The starting design is a 78-residue helical minibinder against a DUF3572 domain-containing protein from Rhodospirillales.

Target: MDPFKTYEPKPRPVAMKMTPGDAETIALQVVAWIIGDDTMRDRFISITGCGADDLRNRIDQPAFLGSVLDFLLADESSVLAFADHVGLPPDVAMMARAKLPGWSAPN

Starting binder: MSEEEEESLSPLYNALKLARKLAKRAEEMDVDVLEILILIFKKLRKKLAEHDNEEKRKELKDFVKEIKEAKKIKKRKK

Backbone model:
Amino acid sequence: MDPFKTYEPKPRPVAMKMTPGDAETIALQVVAWIIGDDTMRDRFISITGCGADDLRNRIDQPAFLGSVLDFLLADESSVLAFADHVGLPPDVAMMARAKLPGWSAPN
Amino acid sequence: MSEEEEESLSPLYNALKLARKLAKRAEEMDVDVLEILILIFKKLRKKLAEHDNEEKRKELKDFVKEIKEAKKIKKRKK
């Protein structure tokens, strides 16, 4: 055991494979970040018209989660802000979108 | 870049970071927002239970409890 210390880490994958379940996990974090940030929450409601009741009723739907990722991906600054906030590579949101239904074009 | 820095790609690790940040600000949030956050983190905890990190899963559960308490306090003041 090396470095600075007295713990024994378990082996971990260097990178996780993205499954549809992983993509849903990413999308749920995006929703949480949006509603937890005053600016992003106001924008989301203004653009989508989706309020608290709609979120509660739709949060289980993979197609809805995909549309939330579409909202995020439409603005690169928002993608970078989310990724920085949670400590993820910016690519992750796009990778998650590709695994969720409801996208009618390949972007 | 070390392999330990690559752990930040884990959905569990990132969900915990987000939960910590939101829990610190829960007193500033409306009841409706808190209810949705509780719903989200319960779902995240369930999905992340399939990962092998029981300790991290328990930590997320504790964050959900903290947010619920903040919501309860806000309802009493209203």

The binder's first helix runs past target T25, Q29, W33 and V86. Its second covers a hydrophobic patch around target L28, A32, I35 and I59, bordered by salt bridges to target E24, R56 and D60. All structures and binding effects here, however plausible, are computed rather than measured.

Edits are always to the binder. Each step is compared with the current lead, initially the starting design.

## Step 1: L44→A/K47→S

Problem: In helix 2, L44 rests against target T25 and L28, while K47 touches L28 and pairs with target E24. What does shortening both do?

Solution: Predicted binding is reduced. Both replacements only graze the target, so lost packing, the lost salt bridge or both probably account for it.

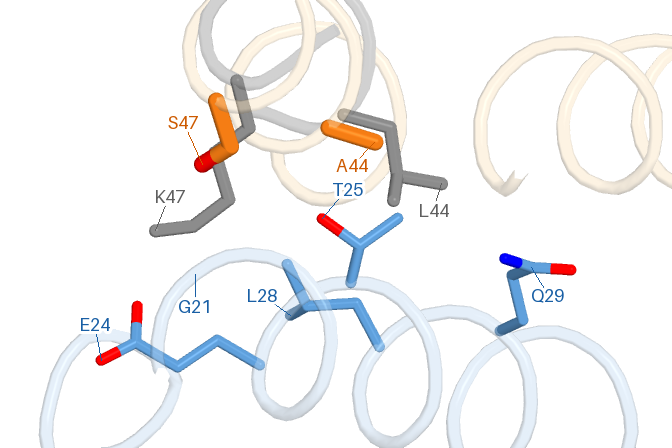
L44→A/K47→S near target E24, T25 and L28, with old side chains gray, new ones orange and target residues blue. In every panel, a dashed line is a polar contact in that particular model; the text follows the consensus of the predictions, so the two can differ.

## Step 2: S10→Y

Problem: S10, in helix 1, has no lasting contact with the target. How does tyrosine compare?

Solution: Predicted binding is essentially unchanged. The ring merely brushes target M16 and L88, apparently burying too little surface to matter.

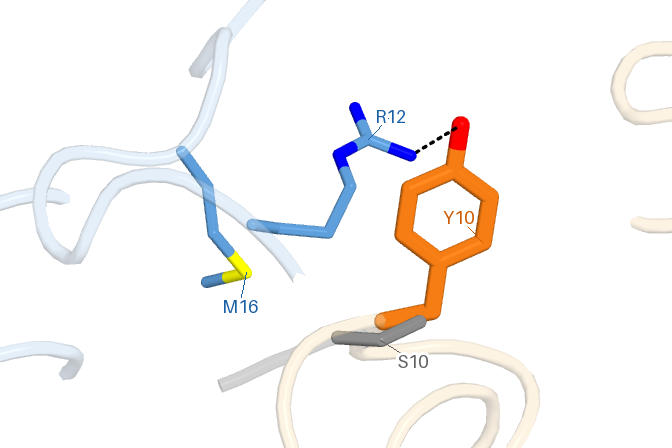
S10→Y near target R12 and M16.

## Step 3: E35→Q

Problem: E35, in helix 2, forms a salt bridge with target R56. What follows from removing its charge?

Solution: The design ranks about level. Q35 hydrogen-bonds to the same arginine, suggesting that a neutral polar partner suffices.

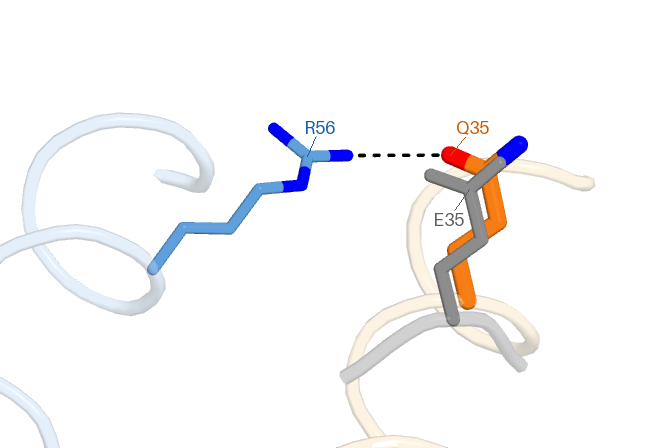
E35→Q beside target R56.

## Step 4: L9→A/L18→F

Problem: In helix 1, L9 skims target V14, A15, L88 and P89, while L18 nestles against target Q29, W33 and V86. What happens when one shrinks and the other grows?

Solution: The pair underperforms in silico. A9 loses touch, and F18 trades target Q29 and V86 for A32 and H85. The ring may fit less well, though either edit could be responsible.

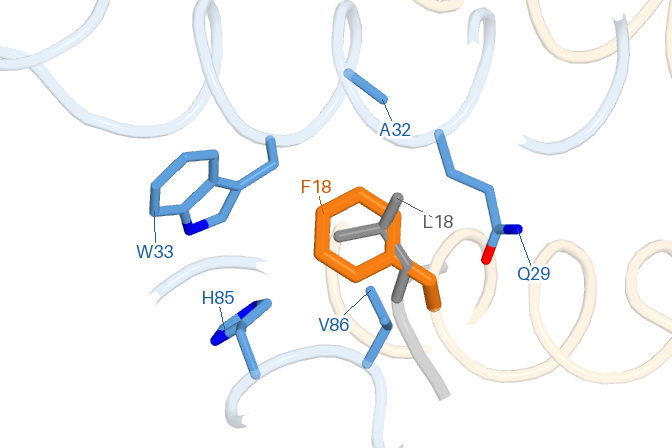
L18→F among target Q29, A32, W33, H85 and V86.

## Step 5: P11→I

Problem: P11, in helix 1, lies against target T25. How does isoleucine fare?

Solution: Predicted binding is improved, and this becomes the current lead. I11 reaches target D22, T25 and I26. Nearby, binder S8 gains a hydrogen bond to target D22, and binder E4 and E7 meet target T19 and K17. Isoleucine probably fills the site better and, by restoring the backbone NH that proline lacks, may steady the helix.

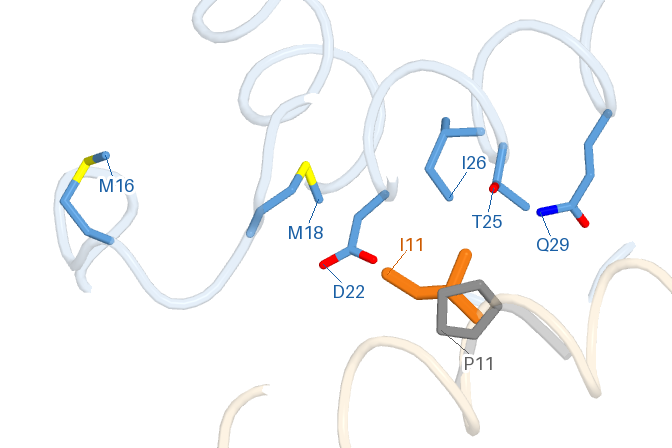
P11→I beside target D22, T25 and I26.

## Step 6: E3→W/K47→Y

Problem: E3, near the binder's N-terminus, pairs with target K17. K47 now touches target T25, bonds to the G21 backbone and pairs with E24. What do aromatics do here?

Solution: The variant is inferior by the score. W3 meets target P13, while Y47 lies along target G21, D22 and T25, hydrogen-bonding to D22. These contacts apparently cannot replace the lost salt bridges.

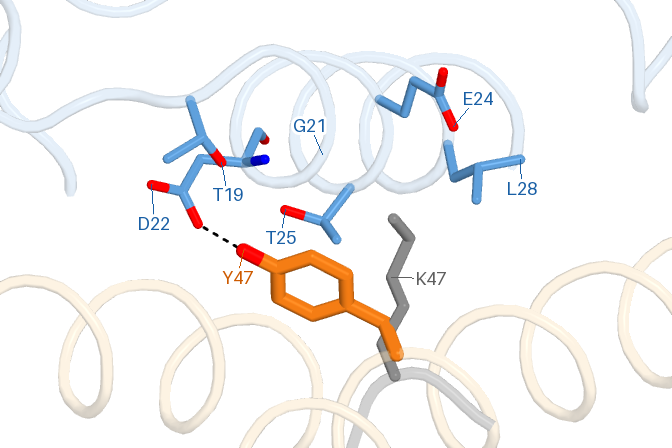
K47→Y near target G21, D22, E24 and T25.

## Step 7: I11→A/L39→V

Problem: I11 covers target D22, T25 and I26, and L39, in helix 2, leans on target R56. What is the effect of trimming both?

Solution: The edits are expected to hurt. A11 hardly reaches target T25 and Q29, and V39 only skims target I59. Lost packing is the likely cause, consistent with step 5, although L39→V may contribute.

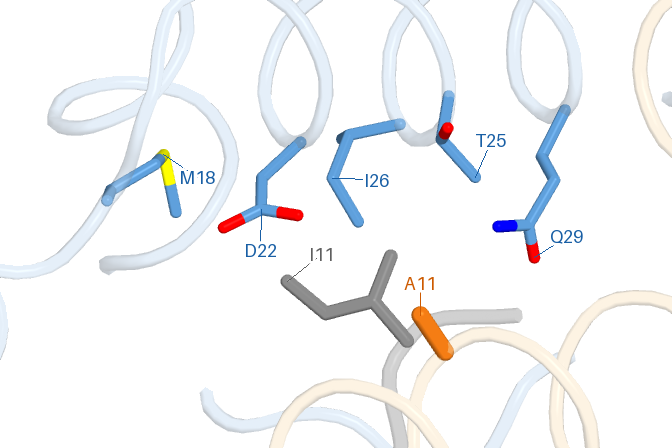
I11→A near target D22, T25, I26 and Q29.

## Step 8: L18→W/K43→W

Problem: L18 touches target Q29 and V86, while K43, in helix 2, spans target L28, I59 and D60. How does tryptophan fare at both?

Solution: The design ranks lower. W18 contacts target A32 and V86, W43 turns toward target E24 and L28, and binder hydrogen bonds to target G21, Q29 and H85 disappear. The bulky rings may displace their neighbors.

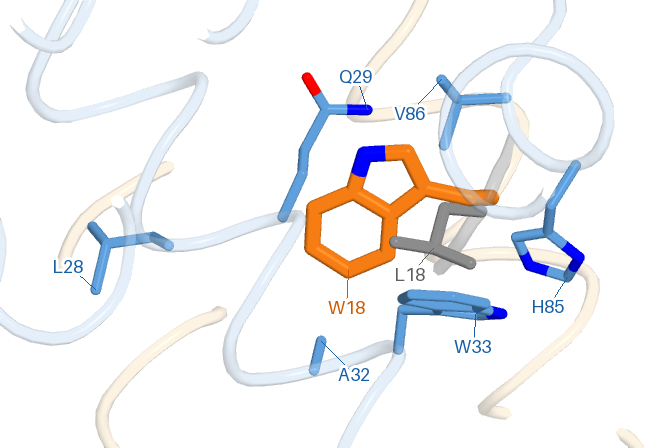
L18→W among target Q29, A32, W33 and V86.

## Step 9: E4→Y/S8→A

Problem: Early in helix 1, E4 touches target T19 and S8 hydrogen-bonds to target D22. What does replacing them do?

Solution: Predicted binding is reduced. Y4 lies against target K17 and hydrogen-bonds to it, but A8 has no hydroxyl to offer target D22. That loss plausibly outweighs the gain.

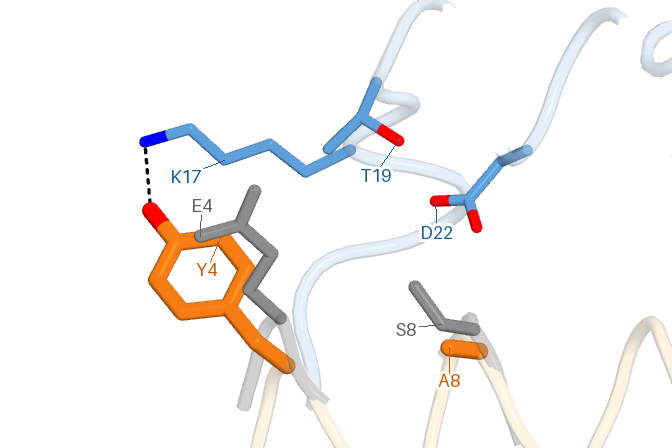
E4→Y/S8→A near target K17, T19 and D22.

## Step 10: L22→R/I40→V

Problem: L22, in helix 1, meets target A32, and I40, in helix 2, sits among target L28, V31, A32 and I59. How does this pair of edits rank?

Solution: It ranks below the current lead. R22 bonds to the backbone of target A32 and W33, but binder R25 loses its bond to target G36, and V40 retains only target L28. Thinner coverage of the hydrophobic patch is a likely cost.

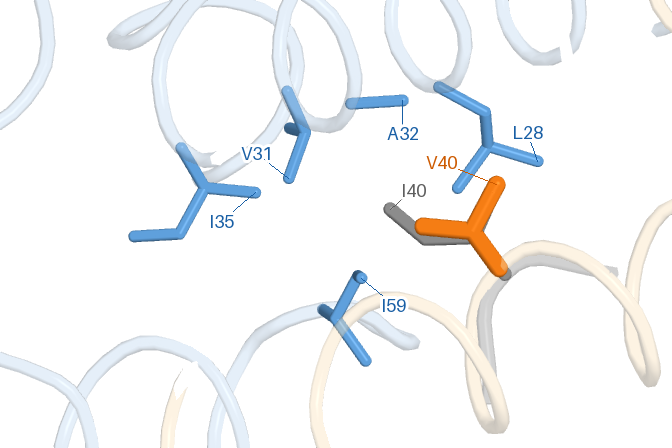
I40→V near target L28, V31, A32 and I59.

## Step 11: V33→A/K47→Y

Problem: V33, early in helix 2, contacts target I35 and R41, while K47 engages target G21, E24 and T25. What is the combined effect?

Solution: The variant underperforms in silico. A33 nearly loses both partners, and Y47 offers target E24 a hydrogen bond in place of a salt bridge. Every K47 replacement has accompanied a decline, hinting that its charge matters, but none was tested alone.

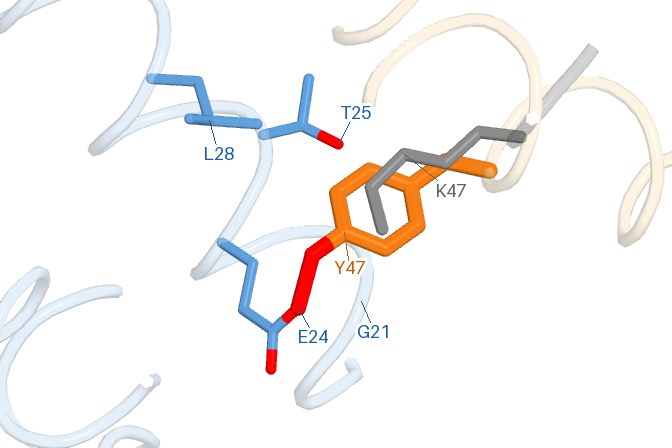
K47→Y near target G21, E24 and T25.

## Step 12: I11→P/L18→F

Problem: I11 adjoins target D22, T25 and I26, and L18 adjoins target Q29 and V86. What do proline and phenylalanine do together?

Solution: Predicted binding is sharply reduced. Both residues make broad contact, so their own packing does not explain it. However, binder E4, E7 and S8 lose the interactions gained in step 5, suggesting that proline unsettles this stretch. F18 may add to the cost.

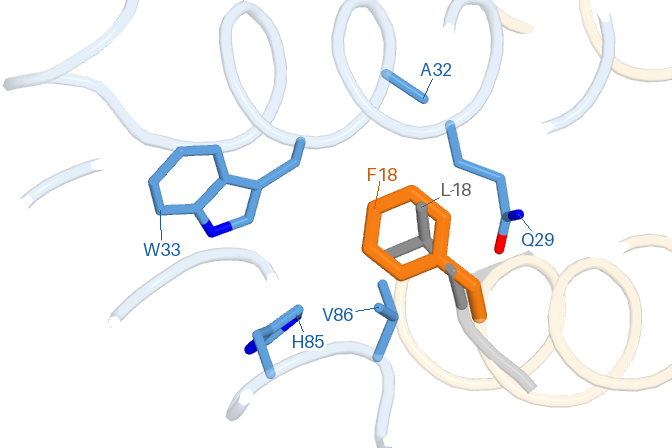
L18→F among target Q29, A32, W33, H85 and V86.

## Step 13: E7→Q/S8→V

Problem: In helix 1, E7 lies against target K17 and S8 bonds to target D22. How do glutamine and valine compare?

Solution: They are inferior by the score. Q7 shifts to target M16, and V8 cannot hydrogen-bond to D22 through its side chain. As in step 9, the missing hydroxyl is a suspect, as is the lost charge near target K17.

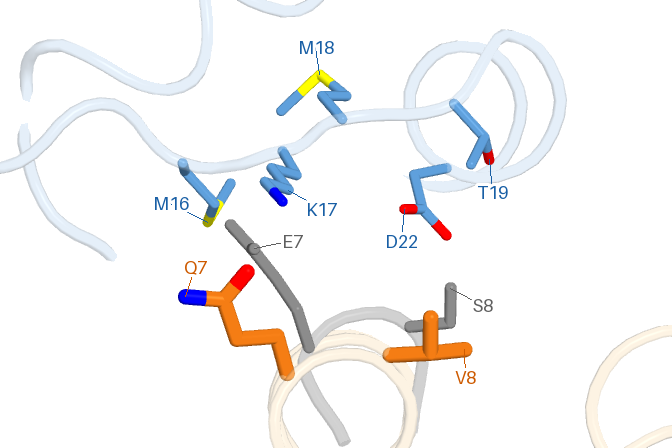
E7→Q/S8→V near target M16, K17 and D22.

## Step 14: S8→T/M29→F

Problem: S8 bonds to target D22, and M29, in the loop after helix 1, grazes target G36. What do these replacements do?

Solution: The design ranks higher and becomes the current lead. T8 keeps the hydrogen bond and adds packing against target D22, while F29 settles onto target G36. Glycine leaves room for a flat ring, so either edit could supply the gain.

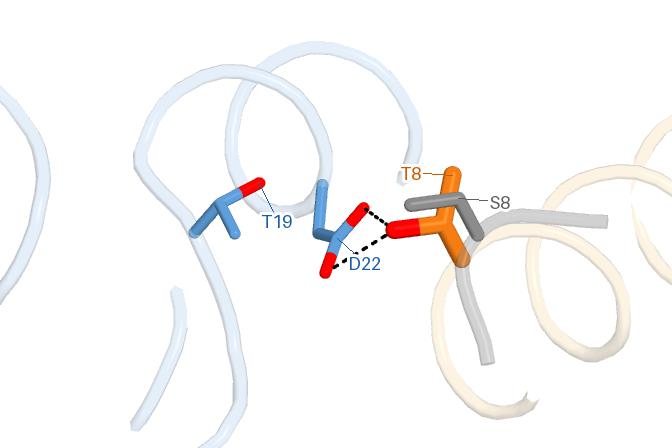
S8→T beside target T19 and D22.

## Step 15: N14→S/L44→W

Problem: N14, in helix 1, touches target L88, while L44 now only brushes target T25 and L28. What follows from shrinking the first and enlarging the second?

Solution: The pair outperforms in silico and is carried forward. S14 keeps target L88 and hydrogen-bonds to target Q29, while W44 lies against target L28 and Q29. Tryptophan may fill space that leucine left open, but the credit cannot be separated.

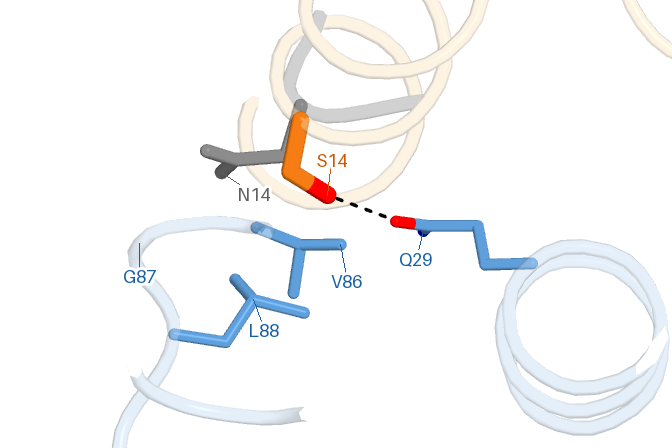
N14→S near target Q29, V86 and L88.

## Step 16: R76→A

Problem: R76, in helix 3, makes no persistent target contact. Does alanine change anything?

Solution: Predicted binding is about the same. A76 also stays clear of the target, which probably explains why.

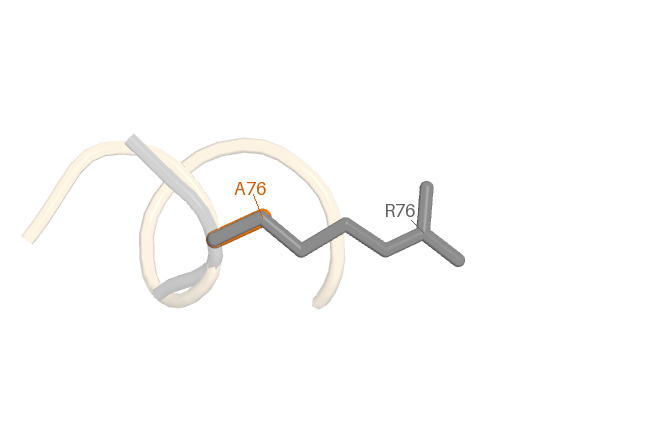
R76→A, with no target residue close enough to draw.

## Step 17: S10→Y/K43→M

Problem: S10 lacks a regular target partner, while K43 touches target L28 and pairs with target D60. How does this combination compare?

Solution: It ranks about level, so the current lead stands. Y10 meets target L88, and M43 lies against target L28, I59 and D60. Added packing may offset the lost salt bridge.

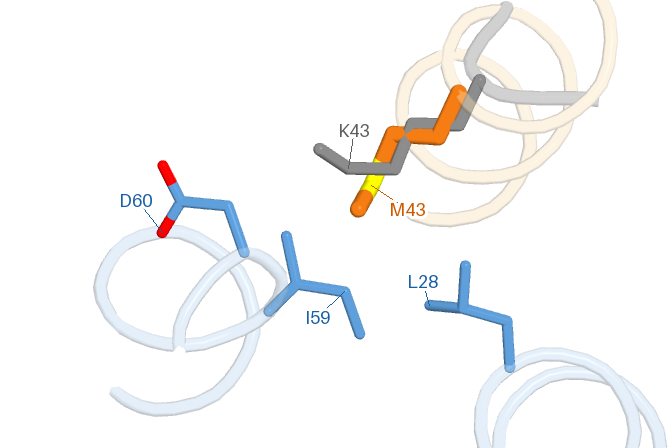
K43→M near target L28, I59 and D60.

## What the target wants

The best design, from step 15, carries S8→T/P11→I/N14→S/M29→F/L44→W. It ranks far above the start, with a confidently predicted interface.

Final binder: MSEEEEETLSILYSALKLARKLAKRAEEFDVDVLEILILIFKKWRKKLAEHDNEEKRKELKDFVKEIKEAKKIKKRKK

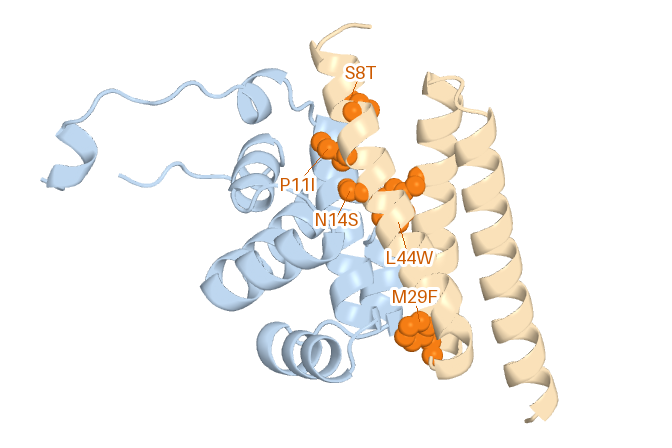
The final complex, with target pale blue, binder pale orange and side chains that differ from the start as orange spheres.

On binder helix 1, the predictions favor isoleucine at 11 against target D22, T25 and I26, the only gain traced to a single edit. They also favor a hydroxyl at 8 for target D22 and leucine at 18 beside target Q29 and V86.

On helix 2, binder V33, I36, L37 and I40 cover the target's hydrophobic patch, though I36 and L37 were never varied. T8 with F29, and S14 with W44, are favored as pairs. Binder position 35 tolerates glutamine, 43 appears to accept methionine, and the edits at 10 and 76 make little predicted difference.

The predictions discourage proline at 11. On evidence from paired edits, they also discourage aromatics at 18, losing the hydroxyl at 8, replacing K47, and shrinking the hydrophobic side chains at 11, 33, 39, 40 or 44.